Interviewer: A tyrosine on one strand of archease, from Thermoplasma volcanium, touches all three binding loops of a starting nanobody.

The target is: MTYEILDHESDIGIMVYGTTYEELFSNAVYAMADLILDVGKLKEKRKMHEIIRGNTPEDIMVNLLSRVLFYVDTYYTLYFRATCKYEDSTLDVYLYGSEIPEEVEYRNVIKAVTYSEIAVKPEDGFARVIFDL

The starting binder is: QWQLVESGGGLVQAGGSLRLSCTASGFTVSSYPTGWYRQTAGNEREWVAFIVPSGRTIYADSVKGRFTISRDNAKNTVYLQMNSLKPEDTAVYYCAASPRKGYIFIRGELYWGQGTPVTVSS

Structure prediction before any mutation:
């Protein structure tokens, strides 16, 4: 088996799957959280309600994931599960997570959610997001 | 320890069909997103199709309706049935697996096979 990394050190890209906007947004929250650290080491101890607006589903994805990053950076709190309802230009979302314990090692430090190659396509069964590290 | 071994590549005329196989060891194909990328000379690898743990399949626009991904869990093997082949499908086809169950790396760590060349002649 030949091992090869498709991208360079300054970013990481993922695809999540789902057939509704809500599924794709929720799975993207989980996926980004799991890139940051092993979510299996956390329990749900905190809940946050957010209203996320955007002109496109892609704008909403960036705004949602950037909000999750804000809580990591400012409050050392990782929200790793989301339940949501998407109507028009608005995502009504509940985030579930916990403060990050001091002993948990980060897998990656994500600096930003990017618009590079972004796609939110429930009709095709996936969303795609690239992160700056 | 994860290994992916492709087979089934070759030369085929436009309009023809080919089936690629990818047998995995070190993991089960029912537990991790597994699929196919392809690469033409001088270009980056592009994703083609994945089958995910739930059995859901996703395809790149360029192959939708012509290619079908499937898996046989008993043989720990993923297949790519390629129909209505075009010269533009000429590439080296790589089996790939994501080390994460809930998402697929498209930039990041994937496990790769050695590739199987496919040539579609006009």
């Amino acid at each position: 088996m030949t091992y090869e990394i498709l991208d360079h050190e300054s970013d990481i890209g993922i695809m999540v799957y789902g057939t509704t906007y809500e599924e794709l947004f929720s799975n993207a929250v989980y996926a980004m959280a799991d890139l940051i650290l092993d979510v299996g080491k956390l329990k749900e101890k905190r809940k946050m309600h957010e209203i996320i607006r955007g002109n496109t589903p892609e704008d909403i994805m960036v705004n949602l994931l950037s909000r999750v990053l804000f809580y990591v950076d400012t409050y050392y709190t990782l929200y790793f599960r989301a339940t949501c309802k998407y109507e028009d230009s608005t995502l009504d979302v509940y985030l579930y997570g916990s403060e990050i314990p001091e002993e948990v090692e980060y897998r990656n430090v994500i600096k930003a959610v990017t618009y590079s190659e972004i796609a939110v396509k429930p009709e095709d069964g996936f969303a795609r997001v690239i992160f700056d590290l | 320890q994860w290994q992916l071994v492709e087979s089934g590549g070759g030369l085929v005329q436009a309009g023809g069909s080919l089936r690629l196989s990818c047998t995995a060891s070190g993991f089960t194909v029912s537990s991790y997103p597994t699929g196919w990328y392809r690469q033409t000379a001088g270009n980056e690898r592009e994703w083609v199709a994945f089958i995910v743990p739930s059995g859901r399949t996703i395809y790149a626009d360029s192959v939708k309706g012509r290619f079908t991904i499937s898996r046989d869990n008993a043989k720990n093997t993923v297949y790519l049935q390629m129909n209505s082949l075009k010269p533009e499908d000429t590439a080296v086809y790589y089996c790939a697996a994501s080390p994460r169950k809930g998402y697929i790396f498209i930039r990041g760590e994937l496990y790769w096979g050695q590739g199987t060349p496919v040539t579609v002649s006009s």

What surrounds that tyrosine?

Designer: Target Y17 ends a strand that pairs with the binder's CDR3 backbone at target G13 and M15. A neighbouring target helix carries Y30, A31, D34 and L35. Every structure, gain, loss and tie here is computed rather than measured. Each step builds on the best design so far, the reference.

Interviewer: Does R100→W, in CDR3, make the association less stable?

Designer: Yes, it is predicted to be less stable. The arginine forms a salt bridge with target D34, despite lying near the positive target R107. Tryptophan rests against that target arginine, which apparently cannot compensate for the lost bridge.

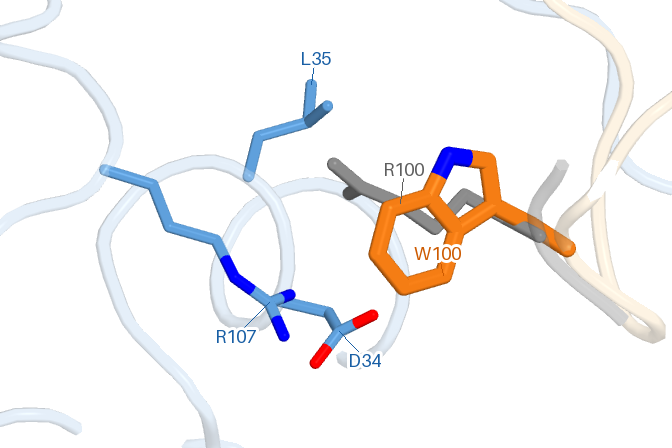
R100→W beside target D34, L35 and R107, with the old side chain gray, the new one orange and target residues blue. In every panel, a dashed line is a polar contact in that particular model; the text follows the consensus of the predictions, so the two can differ.

Interviewer: Does K101→I, next door, enhance affinity over the reference?

Designer: No, predicted affinity falls sharply. The lysine has a backbone hydrogen bond with target Y17. The variant cannot be placed reliably, so the cause is unclear.

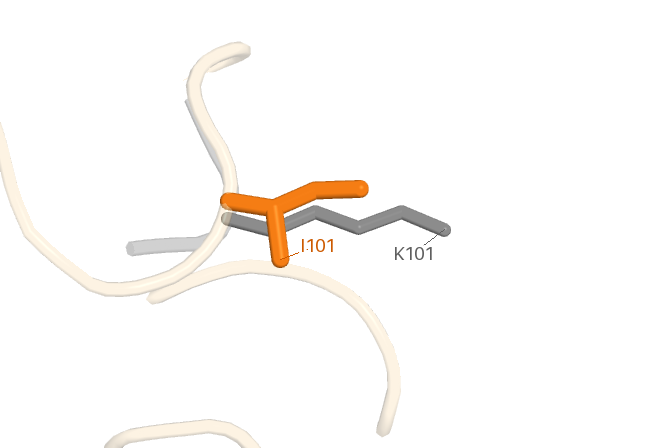
K101→I, with the old binder laid onto the new pose.

Interviewer: Does R100→Q hurt binding?

Designer: Probably, according to the prediction. Neutral glutamine only grazes target D34 and R107, again giving up the salt bridge.

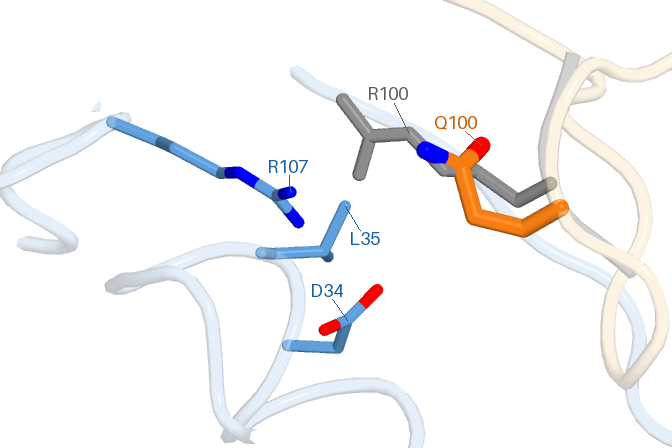
R100→Q beside target D34, L35 and R107.

Interviewer: Does G108→V, in CDR3, destabilize the association?

Designer: No, computed stability is about the same. Glycine skims target I5 and L6, whereas valine meets target I12. The pose shifts and other contacts are traded, with no net gain, so glycine stays.

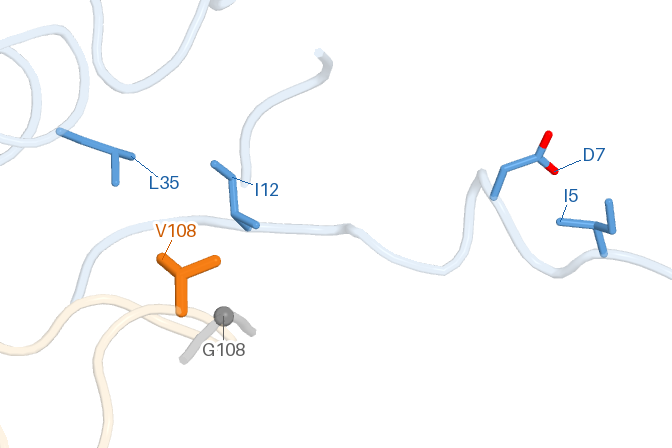
G108→V among target I5, D7, I12 and L35.

Interviewer: Does I58→R, in CDR2, enhance affinity?

Designer: No, modelled affinity is greatly diminished. Isoleucine lies against target G125. A long, charged side chain may fit poorly there, but there is no dependable pose to confirm it.

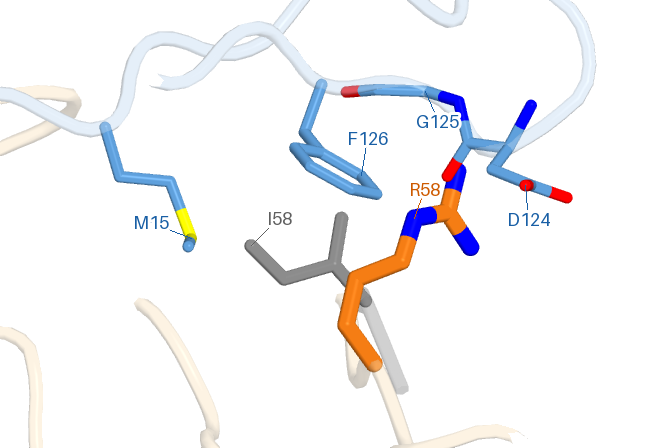
I58→R near target M15, D124, G125 and F126.

Interviewer: Does I58→R/G108→H hurt binding?

Designer: Yes, predicted binding suffers badly, and the pose is again uncertain. The arginine does similar damage alone, so histidine evidently offers no rescue.

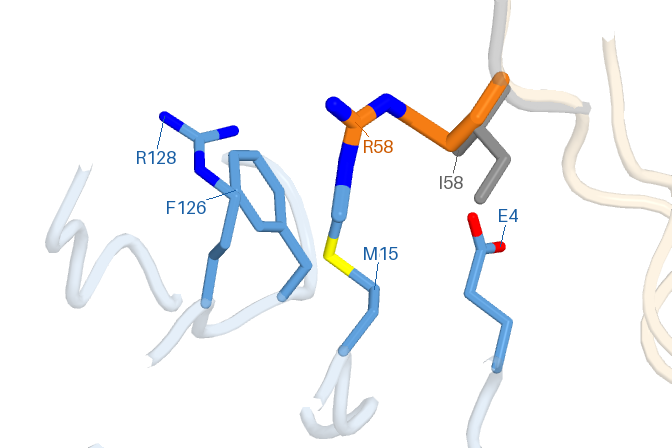
I58→R near target E4, M15, F126 and R128, with the old binder laid onto the new pose.

Interviewer: Does R100→W/F105→N make the association less stable?

Designer: Yes, far less stable in the prediction. The bridge to target D34 goes, and where phenylalanine covers target I12, I14 and L35, asparagine keeps only I12. The pair fares worse than R100→W alone, suggesting that this greasy patch needs a large nonpolar partner.

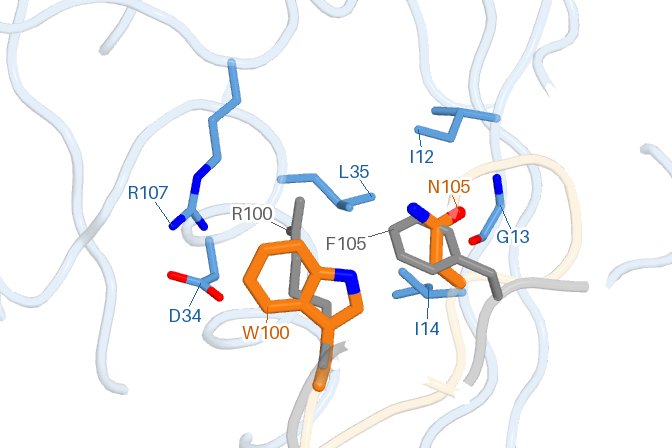
R100→W/F105→N beside target I12, I14, D34, L35 and R107.

Interviewer: Does V52→F/R100→Y show enhanced affinity?

Designer: No, expected affinity is comparable, and neither change is kept. In CDR2, phenylalanine touches target Y17 as valine does, while the new tyrosine forfeits the bridge to target D34. Added contacts from binder R56 and I58 to target Y17 may compensate, but the two changes cannot be separated.

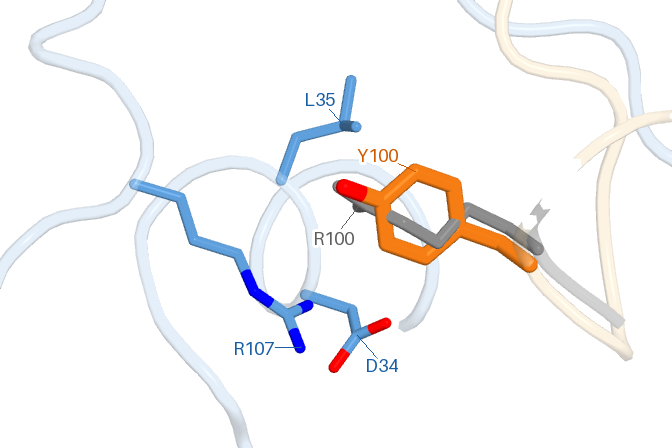
R100→Y beside target D34, L35 and R107.

Interviewer: Does R100→E hurt binding?

Designer: Yes, it hurts predicted binding. Glutamate puts a negative charge beside target D34, plausibly turning attraction into repulsion.

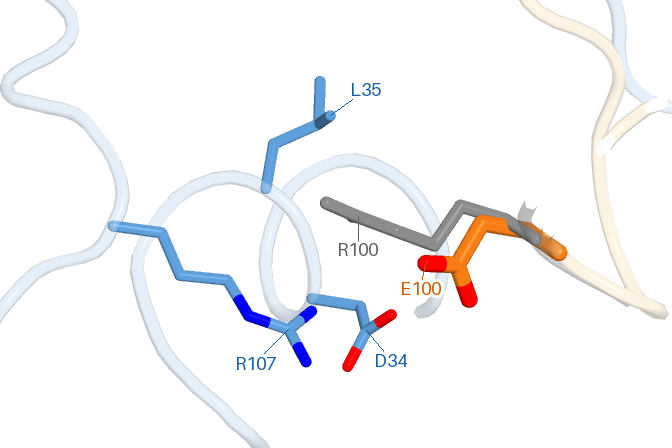
R100→E beside target D34, L35 and R107.

Interviewer: Does G102→D/E109→Y, both in CDR3, destabilize the association?

Designer: No, the modelled association becomes more stable, and this is the new reference. Position 102 trades a backbone hydrogen bond with target Y17 for contact with Y30 on the target helix. Position 109 moves from target Y3 to I5, a nonpolar surface that should suit a ring. Either change, or both, could be responsible.

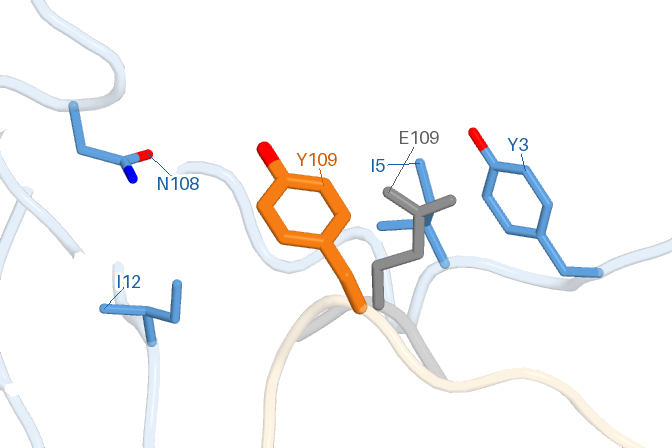
E109→Y among target Y3, I5, I12 and N108.

Interviewer: Does I106→L enhance affinity over that reference?

Designer: Yes, predicted affinity rises slightly, and leucine is kept. It preserves CDR3's backbone bond to target G13 and packing against target G13, I14, M15 and R128, but leaves I130. Binder Y109 gains target I12, while binder R107 loses contacts. That mixed exchange does not clearly explain the gain.

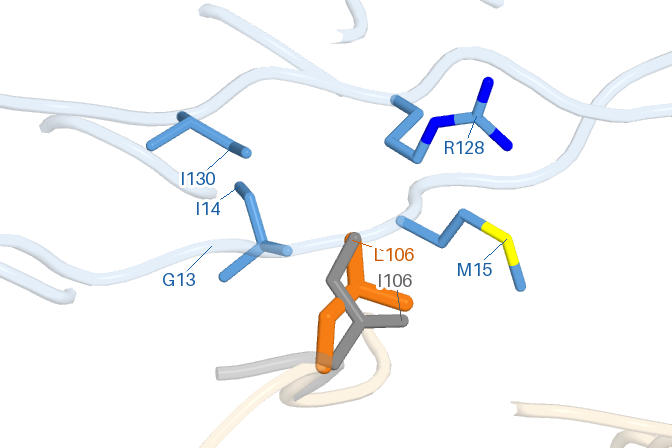
I106→L against target G13, I14, M15, R128 and I130.

Interviewer: Does I104→F, in the same stretch, hurt binding?

Designer: Yes, the computed loss is large. Like isoleucine, phenylalanine bonds to the backbone of target M15 and lies against M15 and Y17. However, the pose shifts, and binder P33 and K101 lose their contacts with target Y17. The ring may be too bulky.

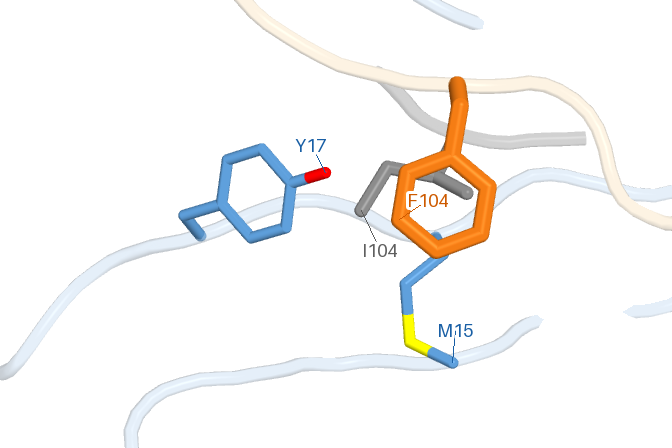
I104→F beside target M15 and Y17.

Interviewer: Does I104→Y make the association less stable?

Designer: Yes, predicted stability drops steeply. Tyrosine keeps the backbone bond but loses the packing against target M15 and Y17. Together, the two aromatic variants suggest a space better sized for isoleucine.

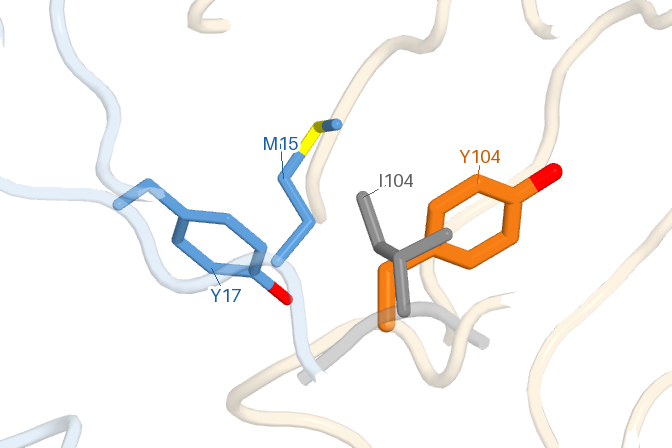
I104→Y beside target M15 and Y17.

Interviewer: Does R100→V enhance affinity?

Designer: No, expected affinity is slightly diminished. Valine gives up the bridge to target D34, although it and binder P99 now touch target Y3, which may soften the loss.

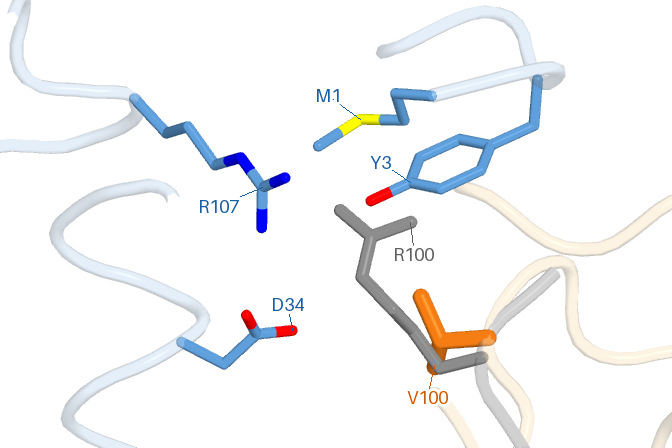
R100→V near target M1, Y3, D34 and R107.

Interviewer: Does R56→L, in CDR2, hurt binding?

Designer: No, it helps predicted binding and joins the reference. The arginine pairs with target E23 in the starting design, but by now hardly reaches the target. Leucine settles against target T19 and G125, so a compact nonpolar side chain seems more useful than a loosely held charge.

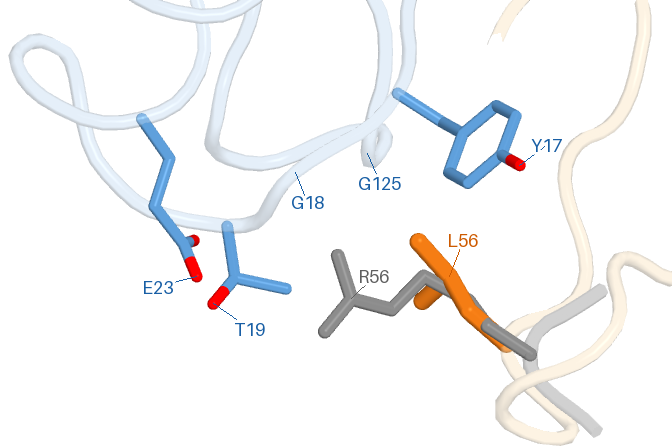
R56→L near target Y17, T19, E23 and G125.

Interviewer: Does P53→M, in that same loop, destabilize the association?

Designer: Yes, computed stability falls. Proline only brushes target Y17, and methionine finds no consistent partner. Proline's rigidity may help shape the loop, though the contacts do not establish that.

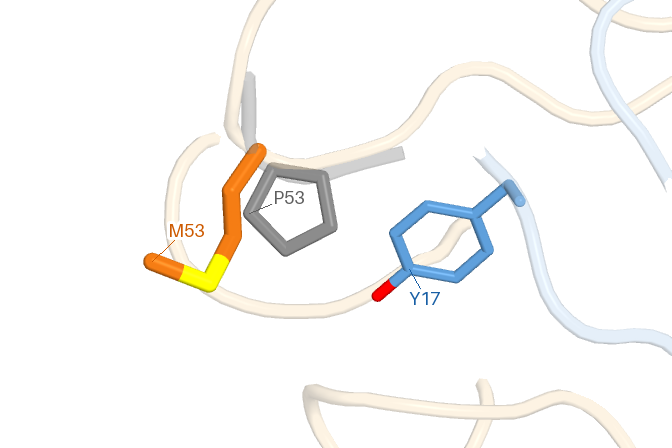
P53→M near target Y17.

Interviewer: Does Y111→M, at the end of CDR3, enhance affinity?

Designer: No, predicted affinity is comparable. Methionine retains tyrosine's contact with target Y3 and adds T2, while binder I104 loses target Y17. The tyrosine stays.

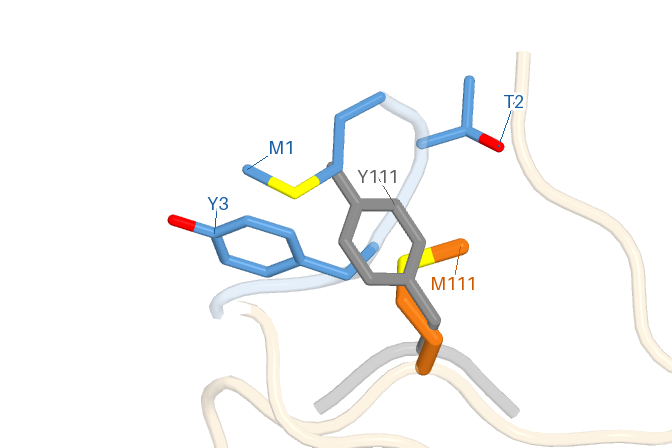
Y111→M beside target M1, T2 and Y3.

Interviewer: Does Y103→I, in mid-CDR3, hurt binding?

Designer: Yes, modelled binding weakens. Tyrosine spans target I14, A31, D34 and L35 and hydrogen-bonds to D34. Isoleucine reaches only I14 and A31, so the ring's reach and its hydroxyl may both matter.

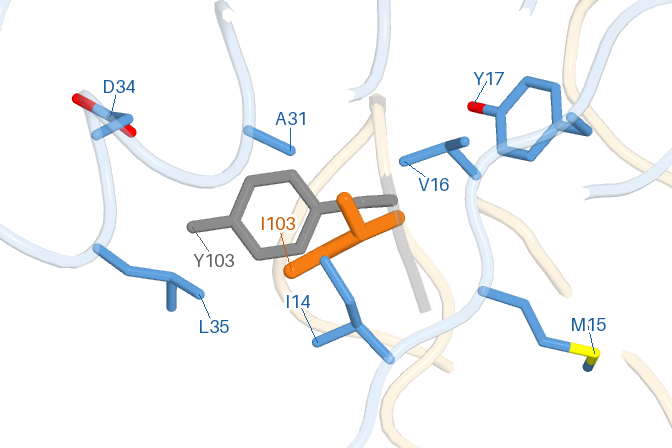
Y103→I among target I14, A31, D34 and L35.

Interviewer: Does Y111→H make the association less stable?

Designer: Yes, it is predicted to be less stable. Histidine still touches target Y3, but binder Y103, I104 and F105 each lose some packing. Since methionine is tolerated, histidine's greater polarity may be the problem.

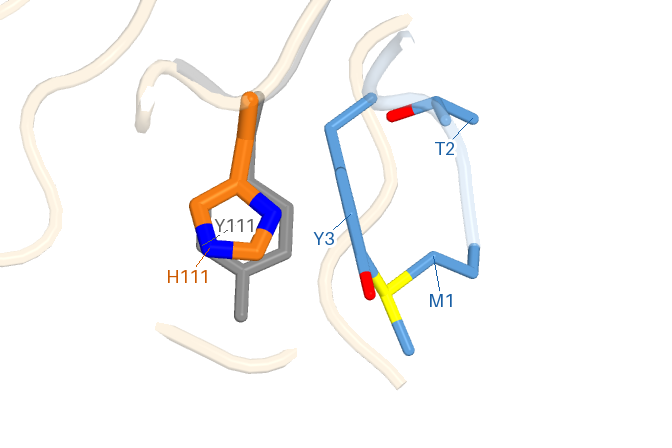
Y111→H beside target M1, T2 and Y3.

Interviewer: Which design comes out best overall?

Designer: The one carrying R56→L/G102→D/I106→L/E109→Y. It is predicted to bind far better than the start, with a confidently modelled interface.

Its sequence is: QWQLVESGGGLVQAGGSLRLSCTASGFTVSSYPTGWYRQTAGNEREWVAFIVPSGLTIYADSVKGRFTISRDNAKNTVYLQMNSLKPEDTAVYYCAASPRKDYIFLRGYLYWGQGTPVTVSS

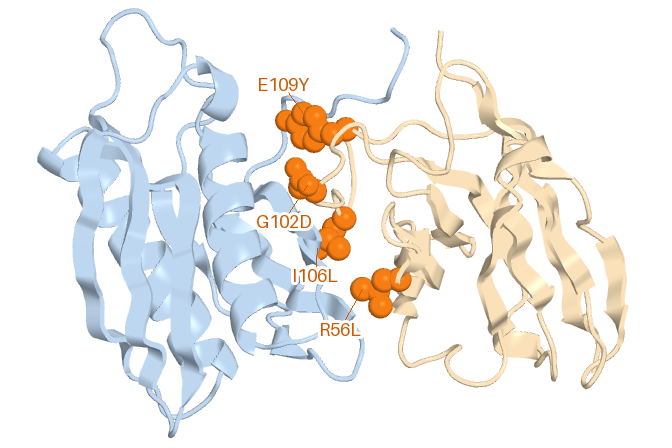
The final complex, with the target pale blue, the binder pale orange and side chains that differ from the start as orange spheres.

Interviewer: What does this target want from a binder?

Designer: The predictions favor a CDR3 that pairs its backbone with target G13 and M15, using aliphatic side chains: isoleucine at 104 and, by a small margin, leucine at 106. Binder Y103 and F105 supply rings that span the target's strand and helix, and binder R100 supplies a positive charge for target D34. Binder D102 and Y109 are supported only as a pair.

Outside CDR3, they favor nonpolar side chains at binder 56 and 58, near target G125. Binder P33 and V52 flank target Y17, and framework W47 covers target M15 and F126, though no step isolates their contributions.

They argue for keeping binder K101 and P53, and against aromatic rings at 104, arginine at 58, a negative charge at 100, smaller side chains at 103 or 105, and histidine at 111.